The surface that the binder covers is a helical face of a Bacteroidota protein annotated as an RNA polymerase sigma factor 70 region 4 type 2 domain-containing protein. Aliphatic and aromatic side chains lie there among acidic and basic ones, and the starting design, a 67-residue minibinder, meets them with three helices and a loop. All structures and binding effects described here are computed, and none has been measured.

Target sequence: MINDGYDIEWRRFKEGDVKALESIYRTYIKSLINFGLKITDDLDLVKDSIQDMFIELWKYRQNLTDICEPQFYLFRALRNKLSRAMSRQSFVGIGEMQLSSDDMPTTYVELEILAREQEMQTRATLQQLLERLPKRQQEAVYLRFYCNFSYEAIASIKDMNYQSVLNLIQRALKTLRTEYSAIPPNR

Starting binder sequence: MTFEEFERLYGGRDPPYWIQALRYIEDRAEGRSAEEKEELEERLIEIVEGVPQEERVSRLREFLRSL

This is the structural model for those sequences.
Amino acid sequence: MINDGYDIEWRRFKEGDVKALESIYRTYIKSLINFGLKITDDLDLVKDSIQDMFIELWKYRQNLTDICEPQFYLFRALRNKLSRAMSRQSFVGIGEMQLSSDDMPTTYVELEILAREQEMQTRATLQQLLERLPKRQQEAVYLRFYCNFSYEAIASIKDMNYQSVLNLIQRALKTLRTEYSAIPPNR
Amino acid sequence: MTFEEFERLYGGRDPPYWIQALRYIEDRAEGRSAEEKEELEERLIEIVEGVPQEERVSRLREFLRSL
């Protein structure tokens, strides 16, 4: 069964409906900016890349395929655009990358517990902890837990193999678990 | 809707100005042919692609004011 909600609005956009374009922009702009900031610290570059992406989508809309998940398409497109822009800049802040393999991916339960126990303060604290992760880990965690992409979709978005995505996310969750346990309980 | 009213309500807000301009064109072209609306939209995209990003808002504003 196709998800008609996303197919219908994306199709209207492809057919030249400006209201659909505006709705898609409003639906995804916040998550696109947040995702772009997991890739680079340059907010102006992220904003400019998102604008250029939507301009290209509008201009070439008749060449687009029908899709079930506009978010997946948009995130992949933005990542590709930022990757090209950052290649021209040589390096964007390289987070500490530690390549290691763990046996098992960390479960959803640990992140869910962190978020549930102190919702308002926990969100602010978790955001601070996430910002300290290496950029590649931030990107992967955002895609997995904020955007609810499958590991396979994340692999496609990040141009990585499936096992590398599992390892990347597992390391990130291990770091978050360790650092969250070290934070005093909030009132 | 007048251009002054459009600028007061939407100028410099979300979504980006070029998307707001597309909506403005649709409003100003109400009653015109589909071909006329399409021509205005094509001119808008030509402006957006023809100038640096920092000049887009000013060039689009000039274009919309002329409608």

The target's nonpolar patch comprises Val18, Leu21, Tyr25, Phe54, Ile55 and Trp58, accompanied by the charged Lys19, Glu22, Arg26, Asp48, Asp52 and Lys59. Each candidate is made from, and compared with, the best binder so far, called the template. Mutations are always in the binder.

The first candidate changes arginine 23 to serine and glutamate 49 to glutamine. Arg23 lies against the target's Val18 and Lys19 and forms a salt bridge with its Glu22, while Glu49 pairs with its Lys59. Predicted binding is reduced. Ser23 hardly reaches the target, and Gln49 rests on Ile55 with a hydrogen bond to Lys59. Lost charge pairing is the likely cost, though it cannot be apportioned between the mutations.

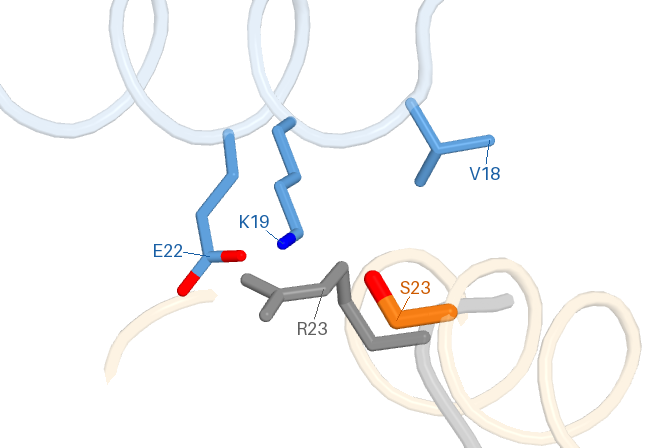
Arginine 23 to serine near target Val18, Lys19 and Glu22, with the old side chain gray, the new one orange and target residues blue. In every panel, a dashed line is a polar contact in that particular model; only those that persist from model to model count as bonds in the text.

Leucine 22 to tryptophan is combined with glutamate 49 to leucine. Leu22 sits against target Val18 and Trp58, and Glu49 against target Lys59. The pair is predicted to destabilize the complex greatly, and no reliable binding arrangement emerges. The bulky indole may not fit where leucine does, but there are no contacts to confirm this.

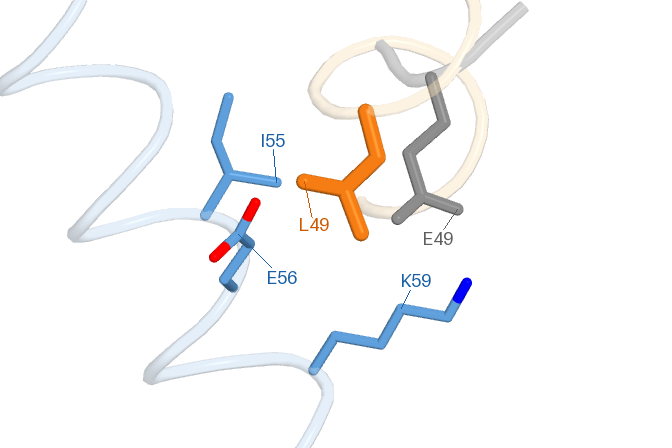
Glutamate 49 to leucine, overlaid on the template's pose, with target Ile55, Glu56 and Lys59.

The next candidate mutates isoleucine 19 to tyrosine and glutamate 49 to tyrosine, replacing a residue nestled among target Leu21, Glu22 and Tyr25 as well as the partner of Lys59. It is predicted to bind far more weakly and cannot be placed with confidence. Crowding by the larger ring at position 19 is one possible cause.

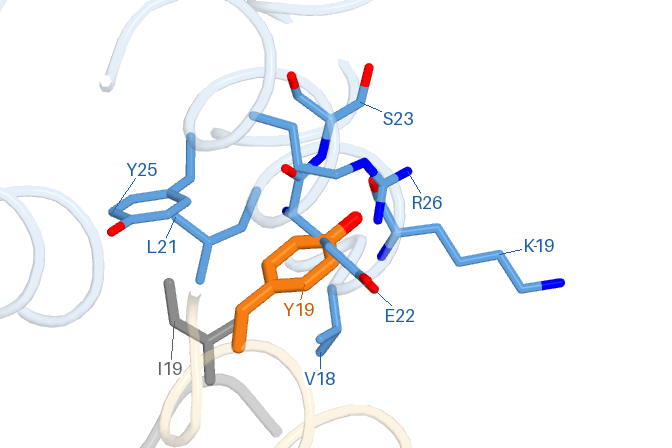
Isoleucine 19 to tyrosine, overlaid on the template's pose, among target residues including Leu21, Glu22 and Tyr25.

Aspartate 14 to asparagine alters a loop residue that only grazes target Tyr25, and the accompanying arginine 23 to alanine alters the partner of target Glu22. Together they are expected to hurt. The binder shifts, with Asn14 just brushing target Arg26 and Ala23 scarcely reaching Val18. As with serine, a short side chain at position 23 probably gives up both packing and charge pairing.

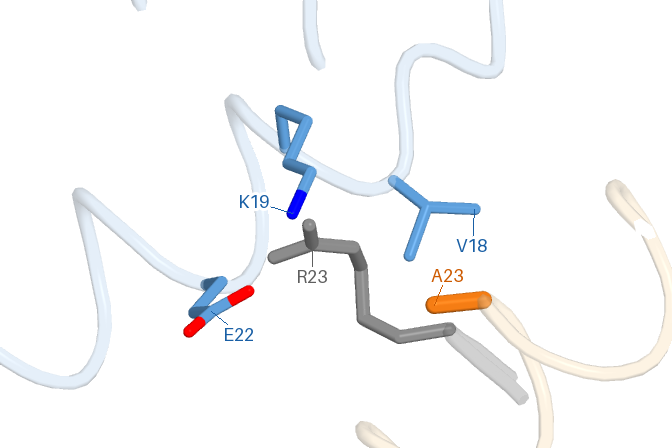
Arginine 23 to alanine beside target Val18, Lys19 and Glu22.

Tryptophan 18 to phenylalanine comes with glutamate 49 to tyrosine. Trp18 spans target Leu21, Phe54, Ile55 and Trp58, while Glu49 pairs with Lys59. Predicted binding is essentially unchanged, and the template stays. In a shifted pose, Phe18 keeps only Ile55 and Trp58, and the binder's Ile45 leaves Trp58, but Tyr49 meets target Ile55 and hydrogen bonds to Glu56. Gains may offset losses, and the salt bridge at position 49 appears replaceable.

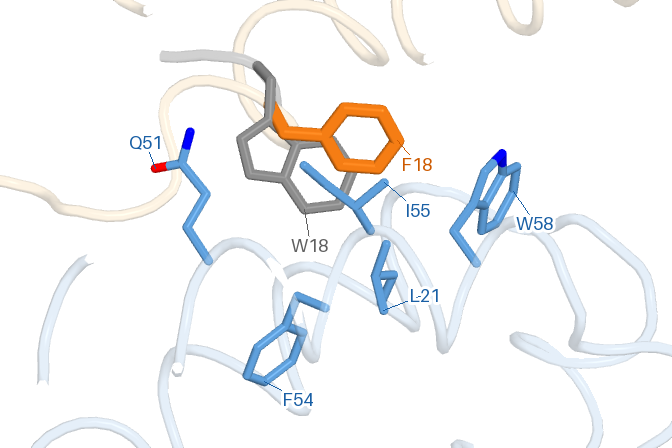
Tryptophan 18 to phenylalanine with target Leu21, Gln51, Phe54, Ile55 and Trp58.

Tryptophan 18 to arginine, made alone, replaces the same ring on the target's nonpolar patch. It is predicted to impair binding severely, leaving no dependable model of the complex. Presumably a flexible, charged side chain is costly to bury there and cannot match the packing of an aromatic ring.

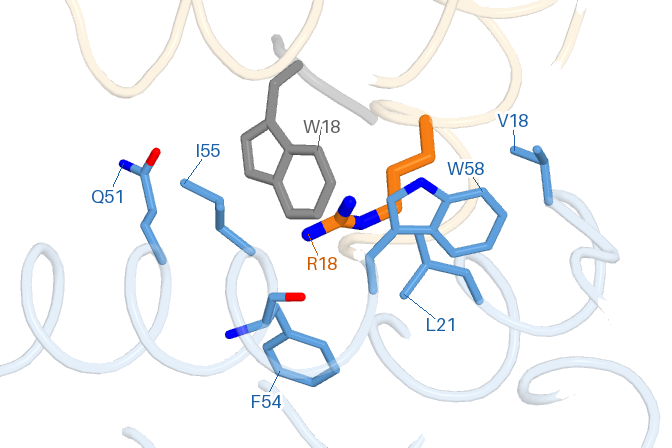
Tryptophan 18 to arginine, overlaid on the template's pose, facing target Leu21, Phe54, Ile55 and Trp58.

Another candidate carries glutamate 26 to serine and glutamine 53 to arginine. Glu26 touches target Val18, and Gln53 lies against target Asp48 while hydrogen bonding to Asp52. Predicted binding is improved, and this becomes the template. Ser26 largely withdraws from Val18, whereas Arg53 forms salt bridges with Asp48 and Asp52. A positive charge beside these acids is the plausible gain, although neither mutation is tested alone.

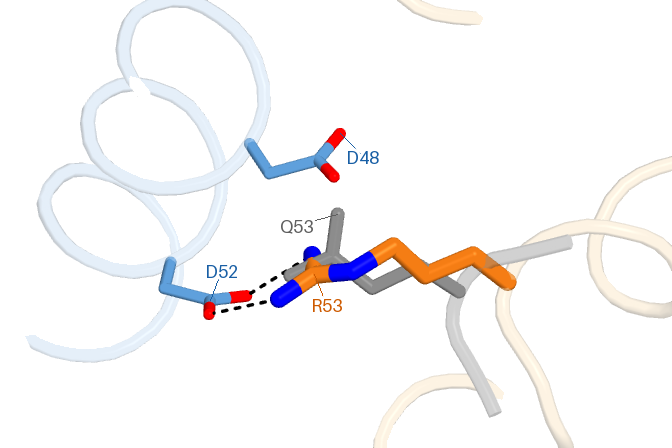
Glutamine 53 to arginine with target Asp48 and Asp52.

Arginine 13 to serine changes a loop residue that has no persistent contact with the target. Predicted binding stays about the same, and the mutation is not kept. Serine makes no lasting contact either, which probably explains the indifference.

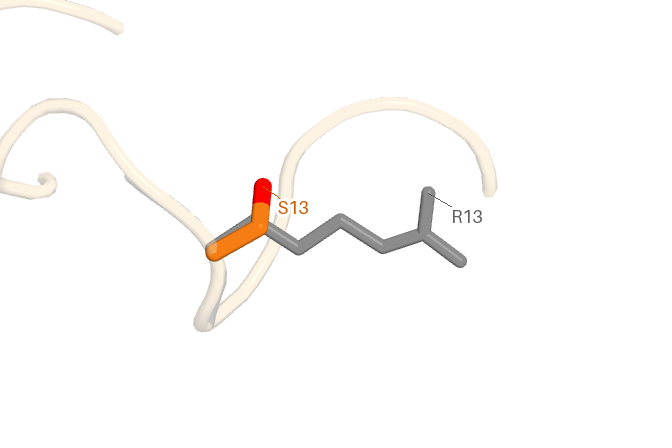
Arginine 13 to serine, with no target residue near enough to draw.

Arginine 23 to methionine and arginine 53 to aspartate replace, respectively, the partner of target Glu22 and that of target Asp48 and Asp52. Predicted binding is greatly reduced. Met23 touches only Val18, Asp53 brings a negative charge close to Asp48, and the binder's Arg56 loses its bridge to Asp52. Repulsion and lost pairing seem to outweigh a new bridge from binder Glu41 to target Arg61.

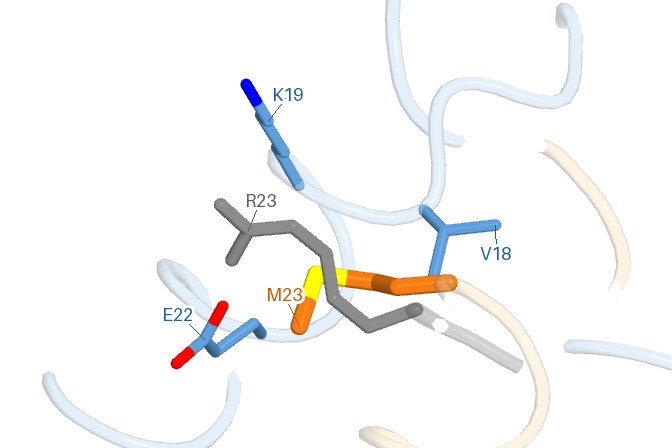
Arginine 23 to methionine near target Val18, Lys19 and Glu22.

Proline 16 to methionine is paired with tryptophan 18 to lysine. Pro16 rests on target Tyr25 and Gln51, and Trp18 on the nonpolar patch. This candidate is predicted to bind more weakly. The binder moves, Lys18 reaching target Asp48, Asp52, Gln51 and Ile55, and Met16 lying along Glu22, Tyr25 and Arg26. The loop gains polar contacts, but these apparently do not repay the packing lost by binder positions 15, 18 and 19.

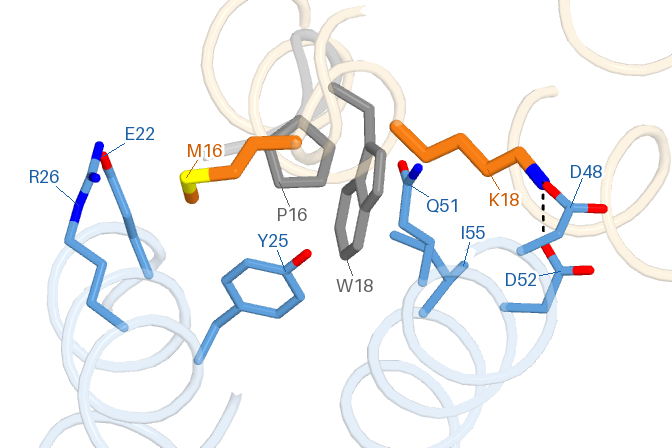
Tryptophan 18 to lysine and proline 16 to methionine, with target residues including Tyr25, Asp48, Gln51 and Asp52.

Leucine 22 to aspartate and arginine 23 to glutamine alter adjacent helix residues, the former against target Val18 and Trp58, the latter against Lys19 and Glu22. They are expected to hurt badly, and the binder has no trustworthy placement. A carboxylate facing nonpolar side chains, together with removal of the charge opposite Glu22, could account for this.

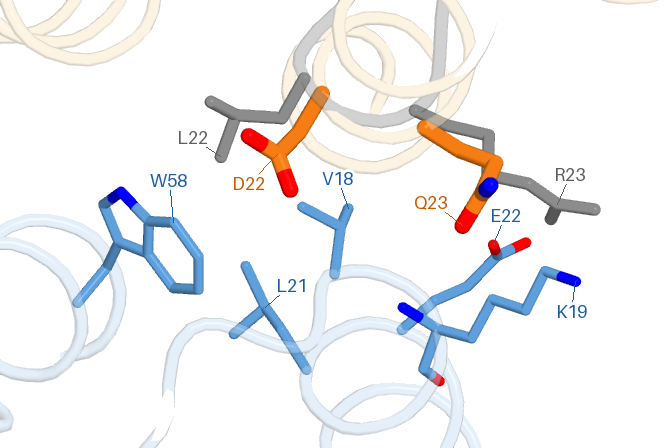
Leucine 22 to aspartate and arginine 23 to glutamine, overlaid on the template's pose, near target Val18, Lys19, Glu22 and Trp58.

Isoleucine 45 to arginine replaces a side chain that leans on target Trp58. The mutation is predicted to destabilize the complex. Arg45 lies instead against target Ile55 and the like-charged Lys59. Binder Glu49 loses Lys59 and Arg53 loses Asp52, although Glu41 gains target Arg61. The added positive charge probably unsettles nearby pairs while sacrificing nonpolar contact.

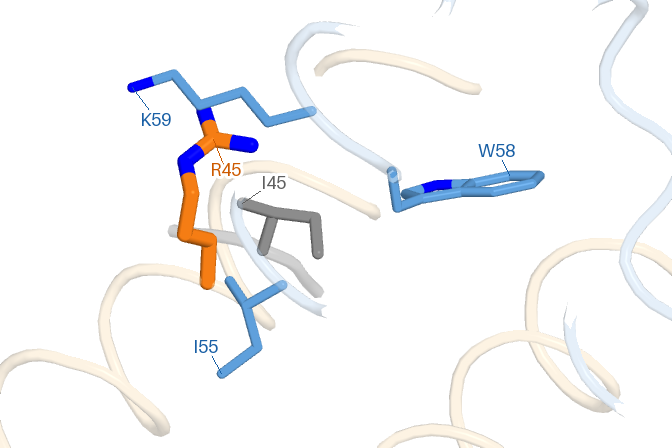
Isoleucine 45 to arginine with target Ile55, Trp58 and Lys59.

Proline 15 to isoleucine changes a loop residue in contact with target Glu22 and Tyr25. It is predicted to improve binding and is carried forward. Ile15 keeps those neighbours and extends to Arg26. Elsewhere, binder Trp18 gains a hydrogen bond to target Gln51, and Glu41 bridges to target Arg61. The larger side chain and freer backbone may let the binder settle more closely.

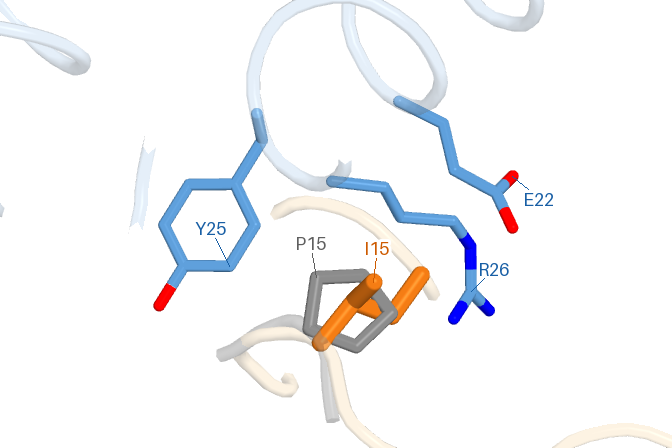
Proline 15 to isoleucine against target Glu22, Tyr25 and Arg26.

Arginine 13 to threonine is then joined with isoleucine 15 to tyrosine. In this template Arg13 lies near the like charge of target Arg26, and Ile15 covers Glu22, Tyr25 and Arg26. Predicted binding is reduced. Thr13 makes no consistent contact, Tyr15 retains only Tyr25, and the binder's Glu41 loses its bridge. The ring may fit this surface less well than a branched side chain.

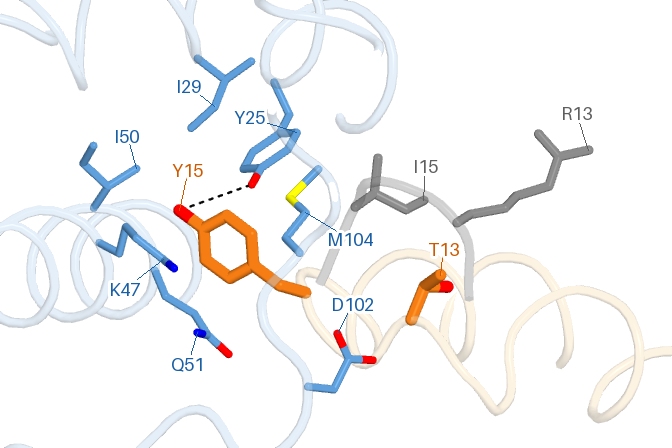
Isoleucine 15 to tyrosine and arginine 13 to threonine, with the template overlaid on the new pose, near target residues including Tyr25, Ile29 and Gln51.

Arginine 13 to serine returns alongside glutamate 41 to glutamine, altering the residues near target Arg26 and paired with target Arg61, respectively. The candidate is predicted to bind more tightly and becomes the template. Ser13 only skims Arg26, and Gln41 trades its salt bridge for faint contact with target Val18 and Trp58. Relief of a repulsion not seen when serine was first tried may contribute, but the contacts do not settle which mutation matters.

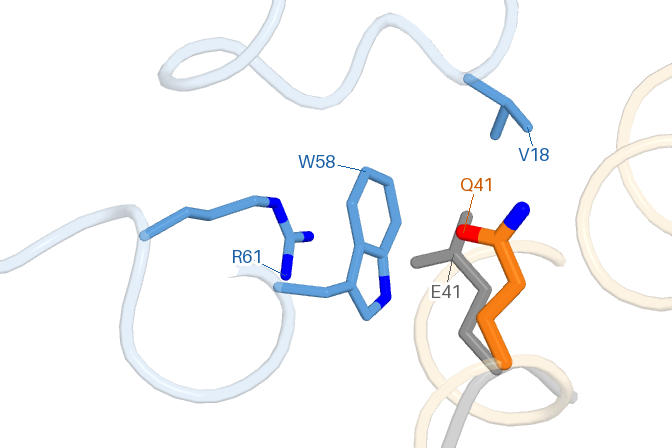
Glutamate 41 to glutamine with target Val18, Trp58 and Arg61.

Isoleucine 15 to proline and tryptophan 18 to glutamate change the residues covering target Glu22, Tyr25 and Arg26 and the patch around Phe54. They are predicted to impair binding strongly. Pro15 touches only Tyr25, and Glu18 holds Gln51 and Ile55 but abandons Leu21, Phe54 and Trp58. Packing also rearranges at binder Ile19 and diminishes at Arg23 and Val48. Both mutations probably contribute, given the earlier results at these positions.

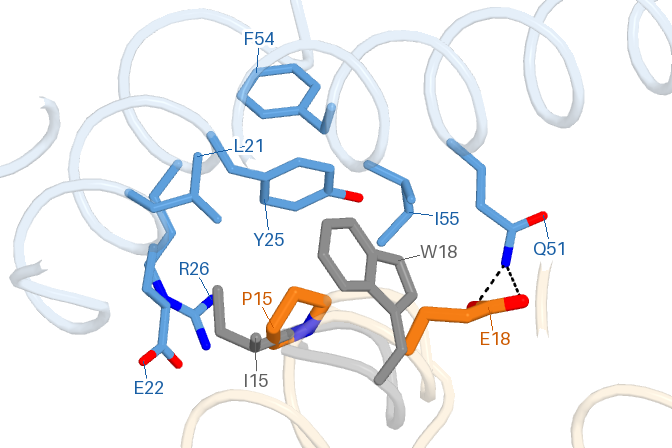
Tryptophan 18 to glutamate and isoleucine 15 to proline, with target residues including Leu21, Tyr25, Gln51 and Ile55.

The best design overall carries arginine 13 to serine, proline 15 to isoleucine, glutamate 26 to serine, glutamate 41 to glutamine and glutamine 53 to arginine. It is predicted to bind far more tightly than the starting design, with a confidently modelled interface in which binder Asp14 also pairs with target Arg26.

Final binder sequence: MTFEEFERLYGGSDIPYWIQALRYISDRAEGRSAEEKEELQERLIEIVEGVPREERVSRLREFLRSL

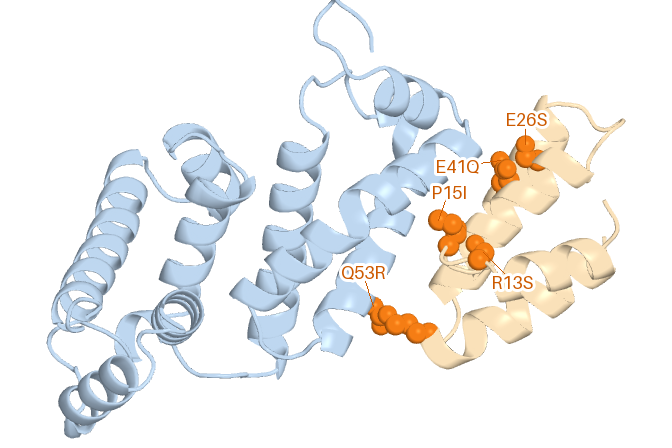
The whole final complex, with the target pale blue, the binder pale orange and the side chains that differ from the start as orange spheres.

The predictions favor a nonpolar centre flanked by complementary charges. Binder position 18 calls for an aromatic ring over target Ile55 and Trp58, supported by aliphatic residues at 19, 22 and 45, while isoleucine at 15 suits the surface around target Tyr25. At the edges, they favor arginine at 23 opposite target Glu22 and arginines at 53 and 56 by the target's Asp48 and Asp52; the salt bridges from positions 41 and 49 appear dispensable. They disfavor charge at 18 and arginine at 45. On the less certain evidence of paired mutations, they also disfavor bulky rings at 15, 19 or 22, an acid at 22 or 53, and a positive loop residue close to target Arg26.